Minibinder design against a DsrE family protein

The target is a DsrE family protein from an unclassified Lebetimonas, possibly a single domain of it.

Target sequence: MKQEKWVMQLLEPSHYVHLFNMLHANMEEVDIKVVVVGGAVLPAFAHGHLKEKIEEFAAKGVDFNFCINSMHLLGLDSKDLPEGTSIASEGGLQAINAYRKAGYTYFVVA

Starting binder sequence: GFIRLIKELEAMGFSKSEIREIIAAARREAEEEGDPALALLIGYFSAVVEFYFHYGDDEDPDESPFSPEVLRRAENLILRLAERKRQ

In silico complex, binder last:
Amino acid sequence: MKQEKWVMQLLEPSHYVHLFNMLHANMEEVDIKVVVVGGAVLPAFAHGHLKEKIEEFAAKGVDFNFCINSMHLLGLDSKDLPEGTSIASEGGLQAINAYRKAGYTYFVVA
Amino acid sequence: GFIRLIKELEAMGFSKSEIREIIAAARREAEEEGDPALALLIGYFSAVVEFYFHYGDDEDPDESPFSPEVLRRAENLILRLAERKRQ
Repeated sequence: MKQEKWVMQLLEPSHYVHLFNMLHANMEEVDIKVVVVGGAVLPAFAHGHLKEKIEEFAAKGVDFNFCINSMHLLGLDSKDLPEGTSIASEGGLQAINAYRKAGYTYFVVA
Repeated sequence: GFIRLIKELEAMGFSKSEIREIIAAARREAEEEGDPALALLIGYFSAVVEFYFHYGDDEDPDESPFSPEVLRRAENLILRLAERKRQ
């Protein structure tokens, strides 16, 4: 049973590598949720190799949540959602707040 | 494509740090001009650049979600700022 729980917000599209390094280092010991918002949603849907990397982490148990409002603003189709990931259907902020109320420590990926 | 543009910047002799500076400047200029679509595209390019720097060679996709015209505008801005920085 994992003893720590983190919800990590990814807003900046250039920080995916930082996120992946944090996941690699911590995911076996920490229950990690990722909430992707803003422009960071775009490369996850549009860049094939980055999408594949997300799918690899999702298959290993990391829950990725993509902000529905950001998807709508960017014109993104749910058919292009990375496999094994979820849509934050009430919005990214609401998803983060729900995780905080469930005991997840909030981090912003930098 | 984006990978071709990254390689072009490397061929001009810029370090990874200098390429990051050029991208940041281009993003600021797009934002100051009130062009959010261009700023978004440059943000996307920054993700591709960082992925390329970390994982090695990548290839441009056969199709792009961006129009050729918007891609050309972004490339022209980045190359203009690169030339300015080199001089």

All structures and binding outcomes here are computed predictions, not measurements.

In the first trial, adding F51M to the starting binder should make binding no different. Phe51, on the binder's third helix, lies against the target's His49 and Leu50. The more flexible methionine keeps both and reaches Phe20. Nearby, binder Tyr55 and Asp57 meet target His49, while binder Leu40 loses target Leu42, and binder Tyr44 and Asp58 lose contacts with target His47. Gains and losses may cancel, and the starting design remains the template.

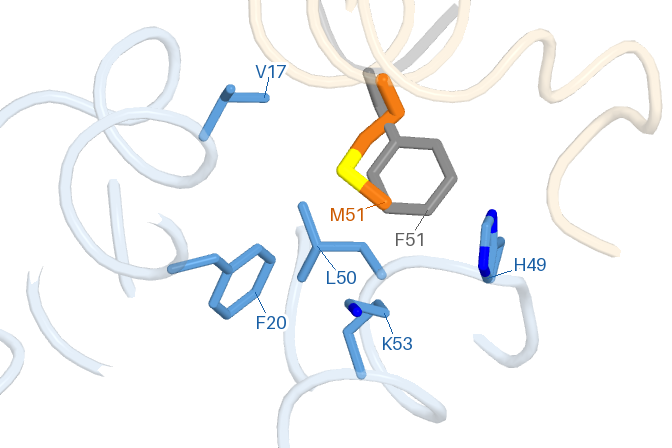
F51M near target Phe20, His49 and Leu50, with the old side chain in gray, the new one in orange and target residues in blue. Throughout, dashed lines are the polar contacts of just the one model drawn; the discussion ignores those that don't recur across predictions.

If G43E is introduced, the predicted verdict is severe impairment. Gly43, also on the third helix, only grazes the target's Pro13. With a charged glutamate in its place, the binder finds no reliable bound position, so there are no new contacts to explain the loss. The swap is dropped.

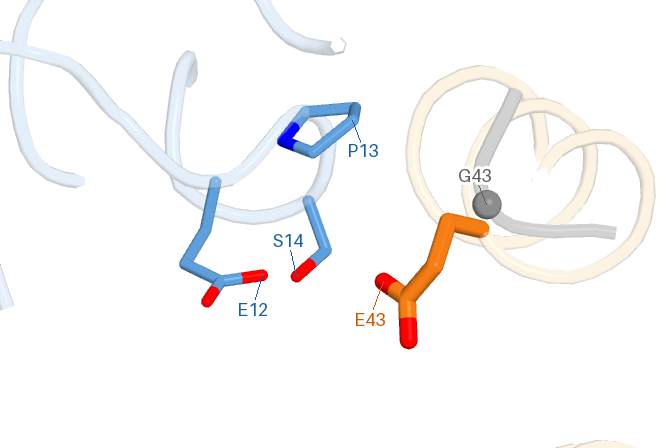
G43E beside target Glu12, Pro13 and Ser14.

The pair L40V/E50Q seems to hurt predicted binding. Binder Leu40 rests on the target's hydrophobic Leu42 and Leu74, which the shorter valine scarcely reaches. At binder position 50, glutamine touches target Ser14 just as glutamate does. Lost hydrophobic contact is a plausible cause, but removing the charge could also matter. Neither swap is kept.

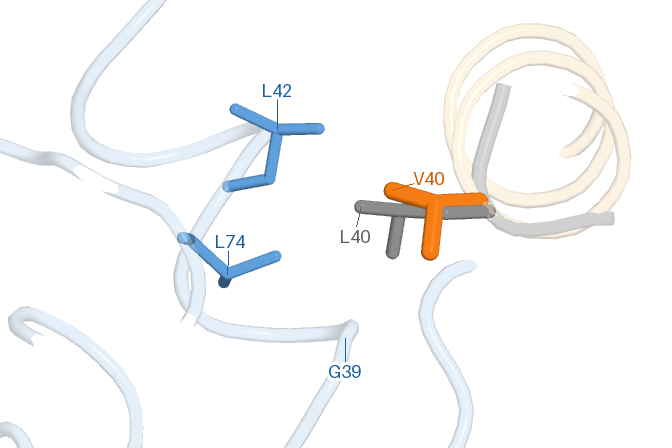
L40V facing target Gly39, Leu42 and Leu74.

Adding Y44F/F51M should make binding tighter. Binder Tyr44 spans the target's Leu42, Pro43, Ala46 and His47; phenylalanine, lacking the hydroxyl, settles on the nonpolar Pro43 and Ala46. Met51 holds target His49 and Leu50. In the binder's adjoining loop, Asp57 takes over the hydrogen bond to target His49 from Asp58, and Asp62 bonds backbone to backbone with target His47, which binder Val48 and Asp58 release. Since F51M alone is neutral, the gain probably comes from Y44F or from the pairing. This becomes the template.

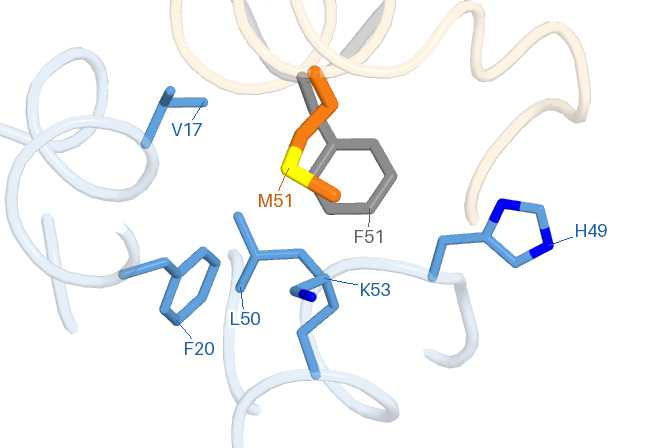
F51M with target Phe20, His49 and Leu50.

If E50K/D57N is introduced, the computed verdict is heavy impairment. Lys50 stays on target Ser14 and adds a hydrogen bond to its backbone, and Asn57 preserves the aspartate's bond to target His49. Binder Tyr55 gains target Phe20, while binder Ala47 loses target Pro43. These modest shifts hardly explain the drop. Both swaps remove a negative charge, which may matter, and both are discarded.

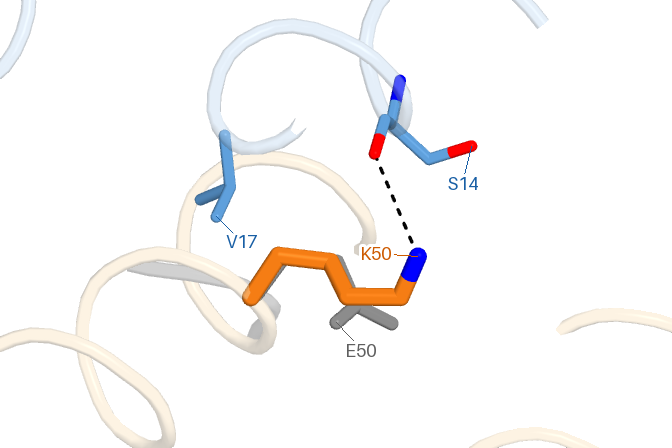
E50K next to target Ser14 and Val17.

Y55I seems to hurt predicted binding badly. Tyr55, at the end of the binder's third helix, leans on the target's Lys53. Isoleucine makes no lasting contact with the target, and a new contact between binder Met51 and target Val17 does not compensate. The long, flat ring probably supplies reach that a short, branched side chain lacks. Tyr55 stays.

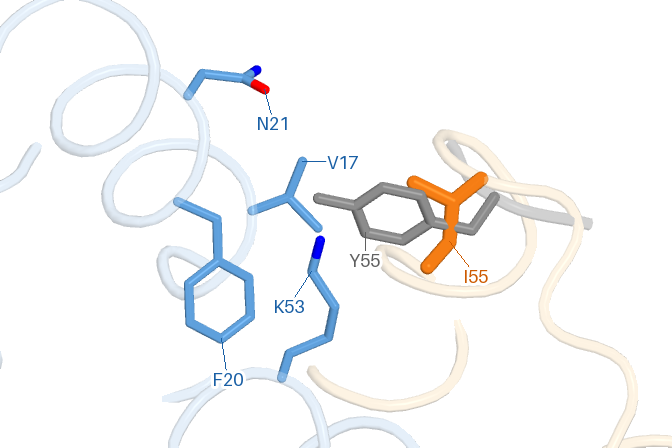
Y55I near target Val17, Phe20, Asn21 and Lys53.

Adding R27P/Y55W should make binding much weaker. In the template, Arg27 on the binder's second helix forms a salt bridge with target Glu12, and Tyr55 meets target Lys53. The variant cannot be placed on the target with confidence. Proline may disrupt the helix, or tryptophan may be too bulky, and the trial cannot separate these possibilities. The template is unchanged.

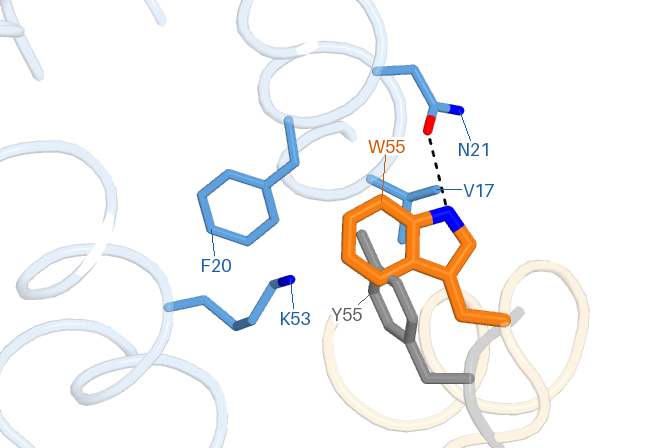
Y55W near target Phe20, Asn21 and Lys53.

If L40Y/D58K/P68S is introduced, the predicted verdict is improvement. Binder Leu40 touches only target Leu74 in this template, whereas tyrosine also covers Gly39, where the absence of a side chain may leave room for a ring. Binder Asp58 has no stable partner, but Lys58 lies against target His49, which also gains binder Tyr55 and loses binder Asp57. Position 68, on the fourth helix, makes no steady contact either way. No swap can be credited alone, and all three enter the template.

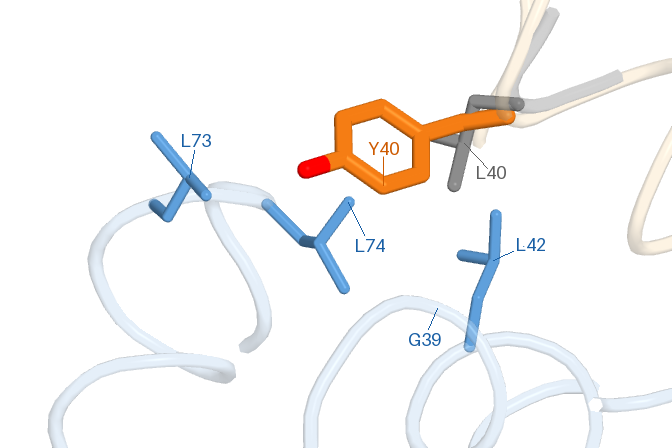
L40Y against target Gly39, Leu42, Leu73 and Leu74.

The combination A47V/E50I/Y55K seems to hurt predicted binding severely. In the template, binder Ala47 nestles against the target's Pro13 and Pro43, Glu50 touches Ser14, and Tyr55 meets His49 and Lys53. No convincing complex emerges for the variant. Valine may crowd the prolines, isoleucine removes a polar group, and lysine replaces a useful ring with a positive charge near target Lys53. Any of these could contribute, and none is carried forward.

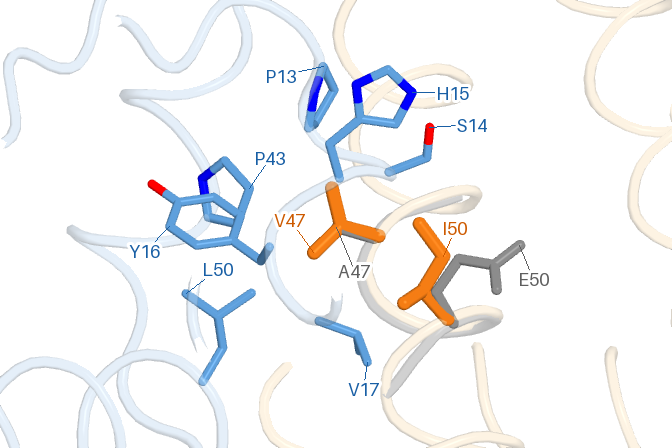
A47V/E50I laid onto the earlier design's pose, near target Pro13, Ser14, Val17 and Pro43.

Adding R27Y/Y40L/G43V should make binding far weaker. The swaps remove the binder's salt bridge to target Glu12, withdraw the ring from target Gly39 and Leu74, and put a branched side chain near target Pro13. The binding position becomes uncertain, leaving no contacts to identify the cause. Leu40 is tolerated in earlier templates, so it is unlikely to be the whole explanation. The template stands.

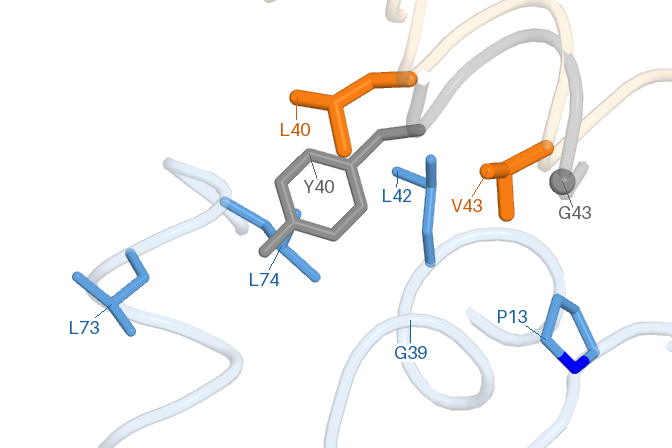
Y40L/G43V near target Pro13, Gly39 and Leu74.

If H54A is introduced, the computed verdict is improvement. His54, on the binder's third helix, sits against the target's Val17, and alanine keeps that contact. With no new partner to account for the gain, the likely reasons are that a methyl group suits valine better than a polar ring does, and that alanine favors a helix. Ala54 joins the template.

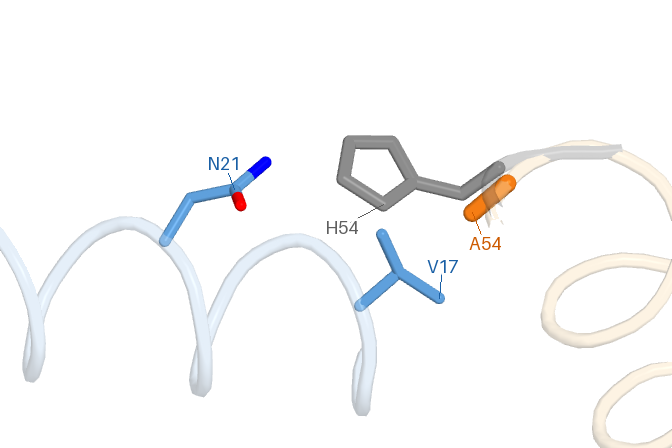
H54A beside target Val17 and Asn21.

Tried on this template, G43E seems not to matter for predicted binding. Glutamate makes fuller contact with target Pro13 than glycine does, without a clear benefit. The same swap is very damaging in the starting design, so its effect evidently depends on the rest of the binder; perhaps the improved interface absorbs the disturbance. Gly43 is retained.

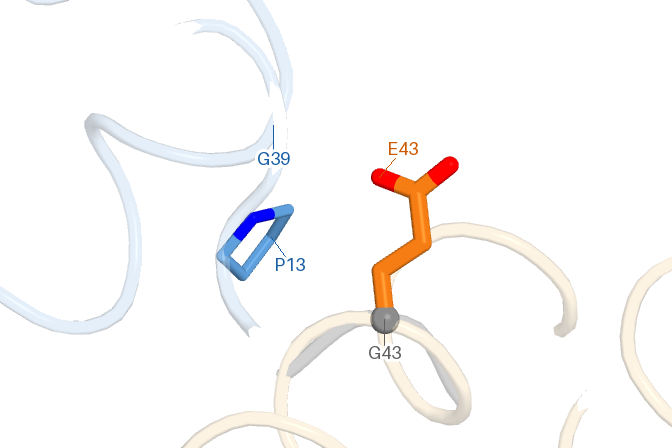
G43E near target Pro13 and Gly39.

Adding I22V/G43E should leave binding about the same. Position 22, on the binder's second helix, has no regular contact with the target as either isoleucine or valine. Glu43 again rests against target Pro13, while binder Met51 slips off target Phe20. Trimming this hydrophobic side chain outside the interface appears harmless, but the pair is not adopted.

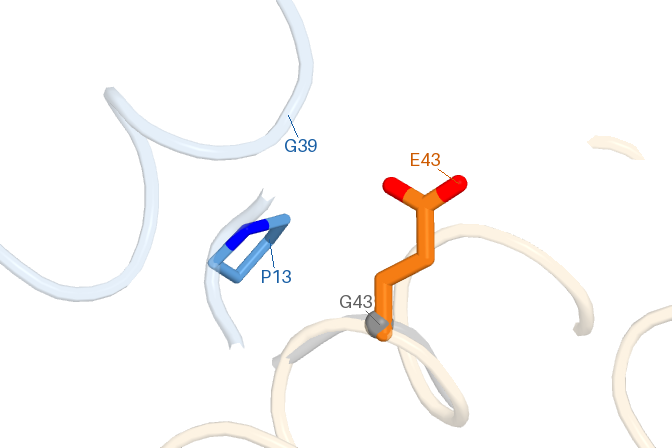
G43E, from the I22V/G43E variant, with target Pro13 and Gly39.

If E8R/E33A/P65L is introduced, the predicted verdict is no real change. Positions 8 and 33, on the binder's first and second helices, stay clear of the target. In the loop, Pro65 only brushes target Leu42, while leucine reaches target Ala46 and Leu76. Binder Glu59 also comes close to target Glu52, and those like charges could offset the added hydrophobic contact. The template is kept.

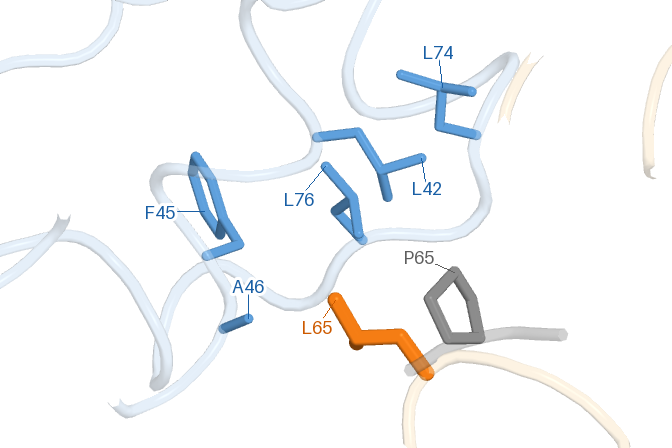
P65L near target Leu42, Ala46 and Leu76.

The pair R27K/G43E seems to matter little for predicted binding. Lysine keeps the positive charge of binder Arg27 but not its salt bridge to target Glu12. Glu43 touches target Pro13, and binder Met51 again loses target Phe20. Because G43E alone is neutral on this template, the salt bridge appears dispensable here. Neither swap is taken up.

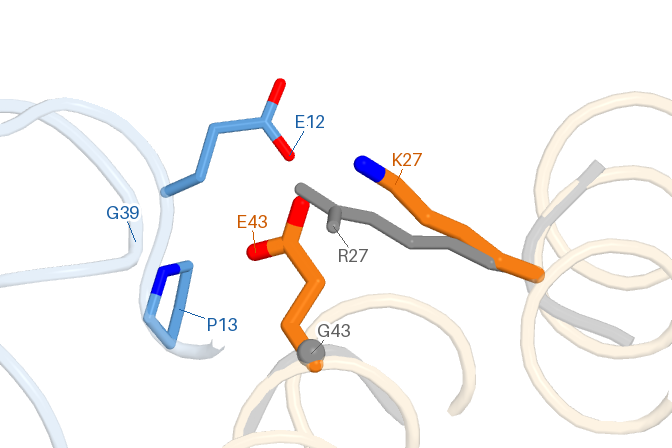
R27K/G43E near target Glu12, Pro13 and Gly39.

Adding P65L by itself should make binding no different. The binder's leucine again trades proline's faint touch on target Leu42 for contact with Ala46 and Leu76. This time no like-charge pair appears, so repulsion is probably not what hides a gain. The extra contact may be worth little, or may be offset by losing proline's stiffening of the loop. Pro65 stays.

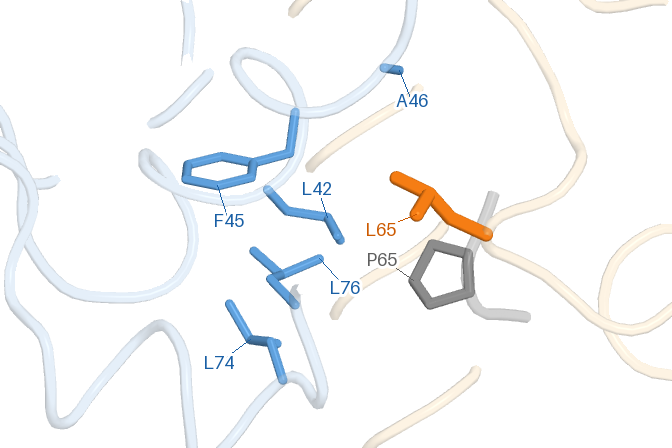
P65L alone, with target Leu42, Ala46 and Leu76.

The best design overall is the template carrying L40Y/Y44F/F51M/H54A/D58K/P68S. It is predicted to bind far better than the starting design, and its interface is modelled with confidence.

Final binder sequence: GFIRLIKELEAMGFSKSEIREIIAAARREAEEEGDPALAYLIGFFSAVVEMYFAYGDKEDPDESPFSSEVLRRAENLILRLAERKRQ

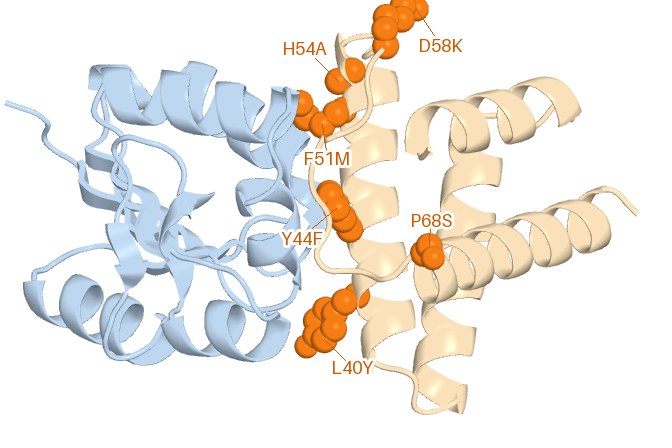
The final complex, with the target in pale blue, the binder in pale orange and side chains that differ from the start as orange spheres.

The predictions favor a binder whose third helix presents a largely nonpolar face to this target. Large side chains suit one end: Tyr40 covers the target's Gly39, Leu73 and Leu74, and Phe44 covers Leu42, Pro43 and Ala46. Small ones suit position 47, where alanine meets target Pro13 and Pro43, and position 54, where alanine outperforms histidine against target Val17. Methionine or phenylalanine serves at 51, beside target His49 and Leu50, and tyrosine is the preferred residue at 55.

Around that face, the favored design keeps Glu50 at target Ser14, Arg27 paired with target Glu12, and Phe66 on target Leu42. Its loop residues Asp57 and Asp62 hydrogen-bond to target His49 and His47, respectively; the Asp57 bond is absent in an earlier template but present in the final model.

The clearest swap to avoid is isoleucine at 55, and glutamate at 43 is tolerated only in a later template. Valine at 40, 43 or 47, proline or tyrosine at 27, and replacements for Glu50 or Asp57 all appear in variants predicted to bind worse, though only alongside other swaps. Extra contact at 43 or 65 brings no expected gain.